# Fitting a helical minibinder to NusG

How can a small helical protein cover exposed hydrophobic side chains while accommodating the charges beside them? That is the problem posed by this site on the transcription termination/antitermination protein NusG, where loops bearing phenylalanine and proline border strands carrying charged residues.

Target sequence: MYKSYKKRWYVLQAFSGFEGRIAQSIREHVKLKKMEKLFGEVMVPSEEVIEIKAGQRKKSEYKFFPGYVLIQMIMNESSWHLVRSIPRVLGFIGGTPDRPLPITDQEVNTIINKLKQVGDKPRPKTLFEPGETVRVNDGPFSDFNGIVEEVDYEKNRLKVSVSIFGRSTPVELDFSQVKKN

Starting binder, 70 residues: SIMMLKRRKRRAERRIARLIRRLGRLDARLRAGAGDPAVLRARMDALTPRVRPLAARVSRLMHQIDRAAQ

Structure prediction before any mutation:
């Protein structure tokens, strides 16, 4: 096992869609096991984007590296085991499974600088926006129009108010089931 | 299992499709003037609310499939 006397940054591979839960679970387990001195920041590389919902600008989150979590920690047997015990963590990236290599300070700074640029200056996401009219092209609601109410870019899903012979029904659809008018 | 959840979702979607086809036939009759408009609208008004709970079931199954894939 590679040992370090100071906190270094490591990359965890995780199930896509679980990055935030994993980060929270790590923080909780570190406190529970009283290992705070071995751990630093836990980061999910993501960016804020501006979405328009019902005519309002709203912030949302877009993940830069789905399936990855950055963790600052002192590497030793106990800290390694704590991280590996977290559900949905596949392991450390770099080196061998038994000897993970930290990412360099240069690599960390590059990632952090990208996150700061995006996080401080949210970009518009233009694929689908709330208030936009769409046409359903798959499923039982095919050929009906609807208005987008919410967008989930993590799961590529929409909540759409579909108009069915003059009545609106909220329906959850995949991006692939709709197209813009 | 994920396969069982997907089968349940498809079943709910087929029920929605049947309701929508019934509504479409009533609407076509209404537009063509084939029958009493008040009766046709009342039948459509009775059927339309049945779509919402089925759409909600599809949404819950989609979320269950997501959790099962985790």
């Amino acid at each position: 096992m590679y040992k370090s006397y100071k906190k270094r940054w490591y990359v965890l591979q995780a199930f896509s869609g679980f990055e935030g839960r994993i980060a929270q679970s790590i923080r909780e387990h570190v406190k529970l096991k009283k290992m705070e001195k071995l751990f630093g920041e836990v980061m999910v590389p993501s960016e804020e984007v501006i979405e328009i919902k019902a005519g309002q600008r709203k912030k949302s989150e877009y993940k830069f590296f789905p399936g990855y979590v950055l963790i600052q920690m002192i590497m030793n047997e106990s800290s390694w085991h704590l991280v590996r015990s977290i559900p949905r963590v596949l392991g450390f990236i770099g080196g061998t499974p038994d000897r993970p290599l930290p990412i360099t300070d240069q690599e960390v700074n590059t990632i952090i600088n990208k996150l700061k640029q995006v996080g401080d200056k949210p970009r518009p996401k233009t694929l689908f926006e709330p208030g936009e009219t769409v046409r359903v092209n798959d499923g039982p609601f095919s050929d009906f129009n609807g208005i987008v109410e919410e967008v989930d870019y993590e799961k590529n899903r929409l909540k759409v108010s579909v108009s069915i012979f003059g009545r609106s029904t909220p329906v959850e659809l995949d991006f692939s089931q709709v197209k813009k008018n | 299992s994920i396969m069982m959840l997907k089968r349940r979702k498809r079943r709910a979607e087929r029920r929605i499709a049947r309701l929508i086809r019934r509504l479409g036939r009533l609407d076509a009759r209404l537009r063509a003037g084939a029958g009493d408009p008040a009766v046709l609208r009342a039948r459509m008004d009775a059927l339309t609310p049945r779509v919402r709970p089925l759409a909600a079931r599809v949404s819950r199954l989609m979320h269950q499939i997501d959790r099962a894939a985790q």

All structures and binding outcomes here come from computation, not measurement. Each design is compared with the parent sequence, the best one so far.

## The hydrophobic patch

In the binder's first helix, I16 rests against the target's P140 and F141, while A17 grazes P140. Does I16D/A17I reduce predicted binding?

Result: Yes, sharply. D16 and I17 touch P140, but position 16 loses F141. A carboxylate is probably a poor cover for this nonpolar surface, though the mutations are not tested separately.

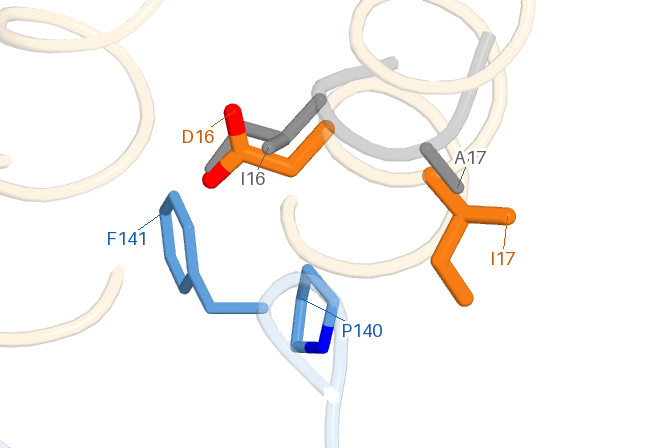
I16D/A17I beside the target's P140 and F141, with old side chains gray, new ones orange and target residues blue. In every panel, a dashed line is a polar contact in that particular model; the text counts only contacts that most of the models share.

Binder I20 lies against the target's F141 and F144; Q70, at the tail, has no lasting contact. Is I20L/Q70N predicted to be a stronger or weaker binder?

Result: Stronger, and it becomes the parent sequence. L20 keeps the phenylalanines and also reaches target I164, while N70 stays free. Fuller hydrophobic contact may help, but either mutation could be responsible.

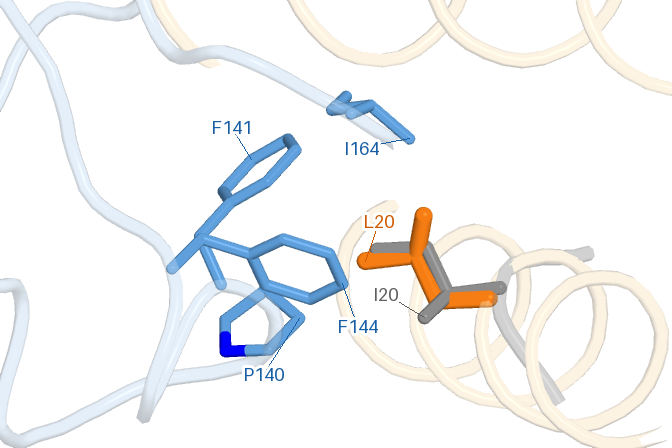
I20L among the target's P140, F141, F144 and I164.

## The strands and neighboring loops

On the second helix, D45 forms a salt bridge with target R167. Binder R52 hydrogen-bonds to the target's S168 backbone and lies along T169 and P170. Is D45N/R52K a predicted improvement?

Result: No, it is on par, so the parent stays. N45 only brushes R167, and K52 keeps T169 and P170 without the hydrogen bond. Apparently the lost polar bonds are dispensable here.

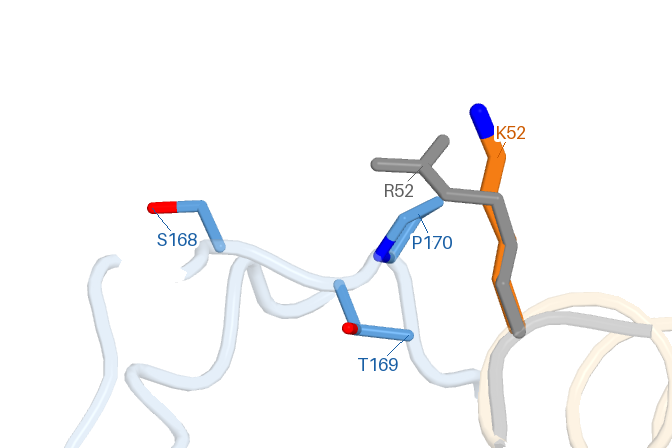
R52K beside the target's S168, T169 and P170.

Binder D27 touches target F165, and R52 still spans S168 to P170. Would you expect D27G/R52N to make the binder stick better?

Result: No, predicted binding worsens. G27 loses F165, and N52 retains just a hydrogen bond to T169. Shorter residues cover less surface, and glycine may also loosen the helix.

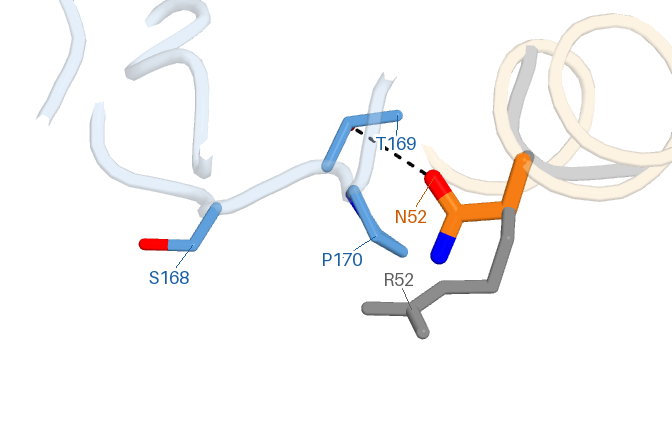
R52N beside the target's S168, T169 and P170.

Binder I16 covers target P140 and F141, while A55 skims F141 and T169 through V171. Does I16L/A55H reduce predicted binding?

Result: Yes, it does. L16 keeps its partners, and H55 meets F141, V171 and E172, hydrogen-bonding to the E172 backbone. Binder R52 loses target T169, however, suggesting that added bulk disturbs the neighboring fit.

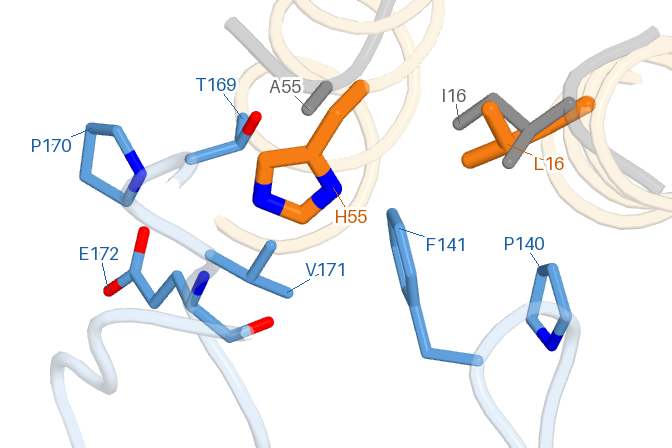
I16L/A55H with the target's P140, F141 and T169 through E172.

Binder L23 and D27 both contact target F165. Is L23F/D27Q predicted to bind more strongly or more weakly?

Result: Much more weakly. F23 still meets F165, but Q27 and binder M44 lose it. A rigid ring may fit this spot less well than leucine.

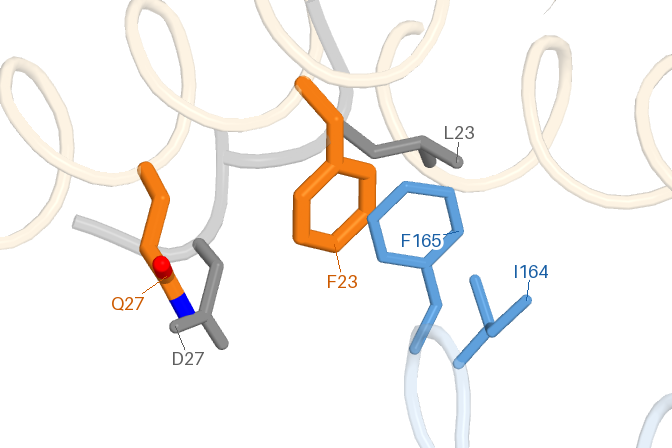
L23F/D27Q near the target's I164 and F165.

Binder V51 sits against target F141, and D66 forms salt bridges with target K155 and R157. Is V51Y/D66W a predicted improvement?

Result: No, it is a step backward. Y51 trades F141 for I164 and T169, hydrogen-bonding to the latter, while W66 merely leans on K155. The new contacts probably cannot repay the lost charge pairing and disturbed packing.

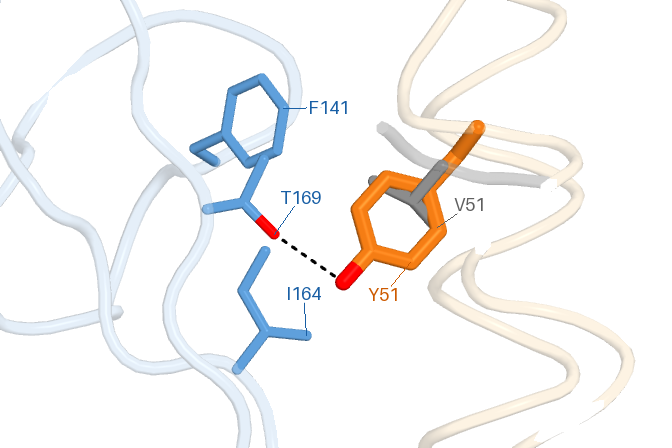
V51Y with the target's F141, I164 and T169.

## The patch and its charged flanks

Binder L20 contacts the target's F141, F144 and I164; P49 has no persistent partner. Would you expect L20I/P49Q to improve binding?

Result: Yes, predicted binding improves, and this becomes the parent sequence. The restored I20 keeps the same partners, Q49 stays off the target, and binder M44 shifts from target F165 to R167. Removing a mid-helix proline may steady the second helix, although that mutation is not isolated.

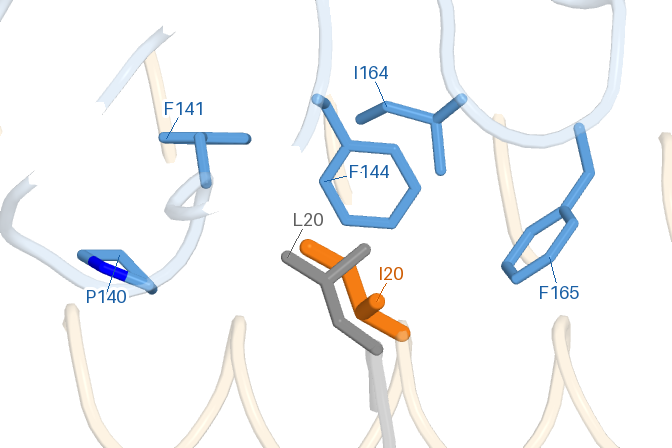
L20I with the target's P140, F141, F144, I164 and F165.

Binder M44 now lies along target R167, and D66 pairs with target R157. Does M44N/D66N reduce predicted binding?

Result: Yes, greatly. N44 still touches R167, but neutral N66 hardly reaches R157. The lost salt bridge is a plausible cause, as is giving up methionine's long nonpolar side chain.

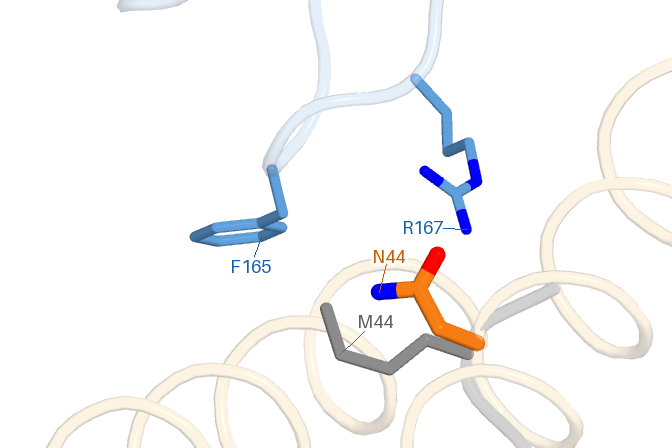
M44N near the target's F165 and R167.

Binder I20 nestles among target F141, F144 and I164, while M62 meets R157, E172 and L173. Is I20W/M62Y predicted to be stronger or weaker?

Result: Far weaker. W20 loses F144, and Y62 moves to target D174 and Q177. Binder H63 loses its hydrogen bond to target E172, and D66 its salt bridge. The large rings probably force the binder to reseat.

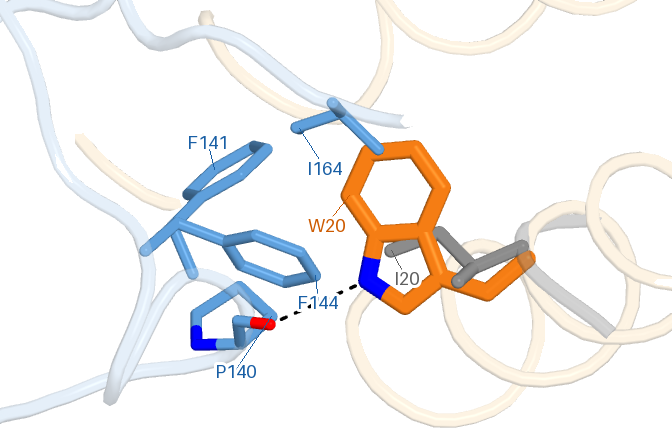
I20W with the target's P140, F141, F144 and I164, the old binder overlaid on the new pose.

Binder D45 and D66 pair with target R167 and R157, respectively. Is D45Q/D66E a predicted improvement?

Result: No, it is a setback. Q45 hydrogen-bonds to R167 and E66 keeps the salt bridge, but binder M62 loses R157 and E172. Since N45 was tolerated alongside K52, extra length may matter more here than lost charge.

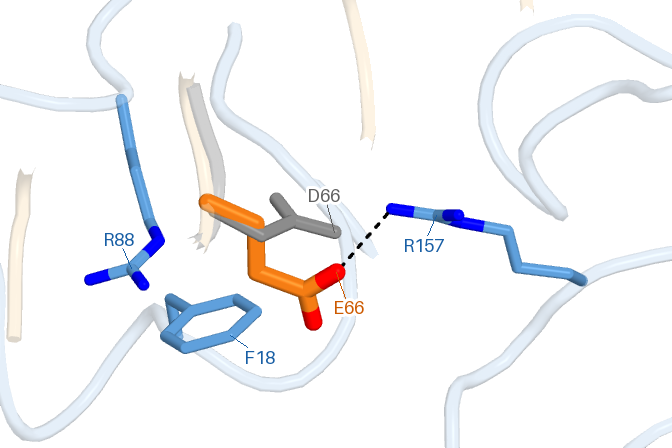
D66E with the target's F18, R88 and R157, the old binder overlaid on the new pose.

## The phenylalanine loops and the strand edge

Binder L23 touches target F165, while R52 bonds to the S168 backbone and rests on T169. Would you expect L23Y/R52Y to stick better?

Result: No, predicted binding is much worse. Y23 keeps F165 and Y52 meets R167 and T169, but binder I20, D27 and M44 lose target I164, F165 and R167, respectively. Aromatic bulk again seems to disrupt its neighbors.

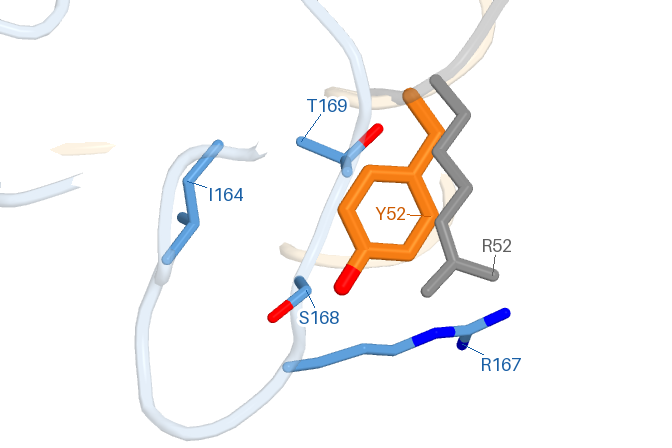
R52Y with the target's I164, R167, S168 and T169.

Consider the same residues, L23 against target F165 and R52 against S168 and T169. Does L23V/R52A reduce predicted binding?

Result: Yes, it does. V23 still reaches F165, but A52 scarcely meets T169 and cannot make arginine's hydrogen bond. Position 52 seems to prefer a long, positive side chain, though valine may share the blame.

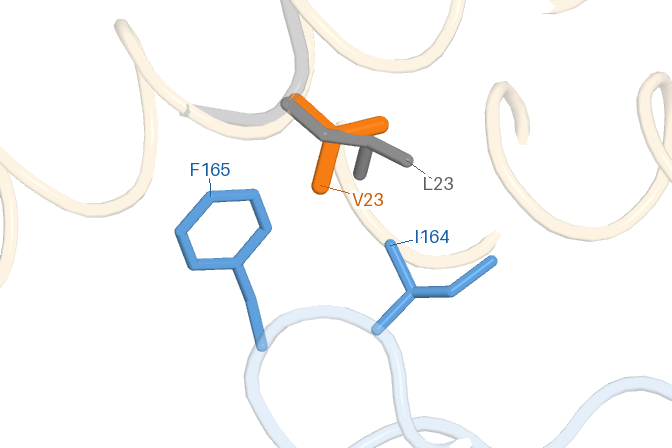
L23V near the target's I164 and F165.

Binder L23 covers target F165, and A55 lies lightly against F141 and the T169 to V171 stretch. Is L23K/A55R predicted to be stronger or weaker?

Result: Far weaker, and the binder docks differently. K23 hydrogen-bonds to the backbone of target G139 and P140; R55 bonds to the D143 backbone and contacts F144. These long, charged side chains probably cannot be accommodated in the original arrangement.

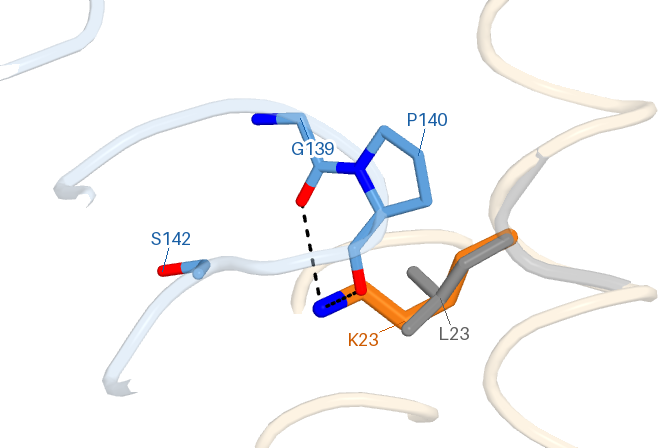
L23K with the target's G139, P140 and S142, the old binder overlaid on the new pose.

Binder I16 contacts target P140 and F141, and D27 contacts F165. Is I16Y/D27N a predicted improvement?

Result: No, it is a large step backward. Both new residues keep those partners, but binder V51 loses target F141. Tyrosine may crowd the patch, though the contacts alone hardly explain so large a drop.

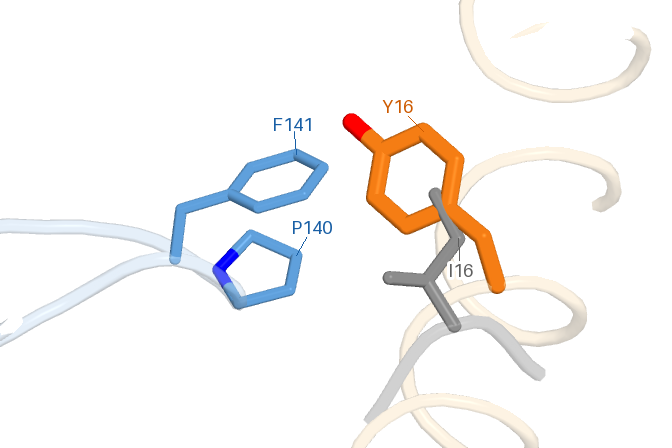
I16Y beside the target's P140 and F141.

## What this surface asks of a binder

The best design comes from L20I/P49Q: SIMMLKRRKRRAERRIARLIRRLGRLDARLRAGAGDPAVLRARMDALTQRVRPLAARVSRLMHQIDRAAN

It is predicted to bind far better than the start, with a confidently modelled interface. Because position 20 returns to isoleucine, it differs only by P49Q/Q70N. Neither residue holds a steady target contact, so the benefit is presumably indirect.

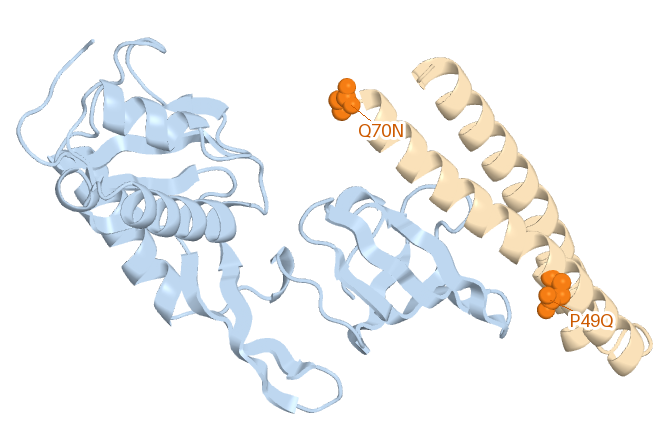
The final complex, with the target pale blue, the binder pale orange and side chains that differ from the start as orange spheres.

With the caution that mutations come in pairs, the predictions favor moderate aliphatic side chains on the hydrophobic patch: binder I16, isoleucine or leucine at 20, and V51 over the target's P140, F141, F144 and I164. They also favor L23 and D27 beside target F165, and a small residue at 55.

Along the target's strands, they favor binder M44 near R167, aspartate or asparagine at 45, and arginine or lysine at 52. Binder S59 and H63 hydrogen-bond to target E172, while M62 and D66 engage R157, with aspartate preferred at 66.

The predictions argue against aromatic bulk at these positions, new charges on the hydrophobic patch, short side chains at 52 and, more tentatively, proline within the second helix.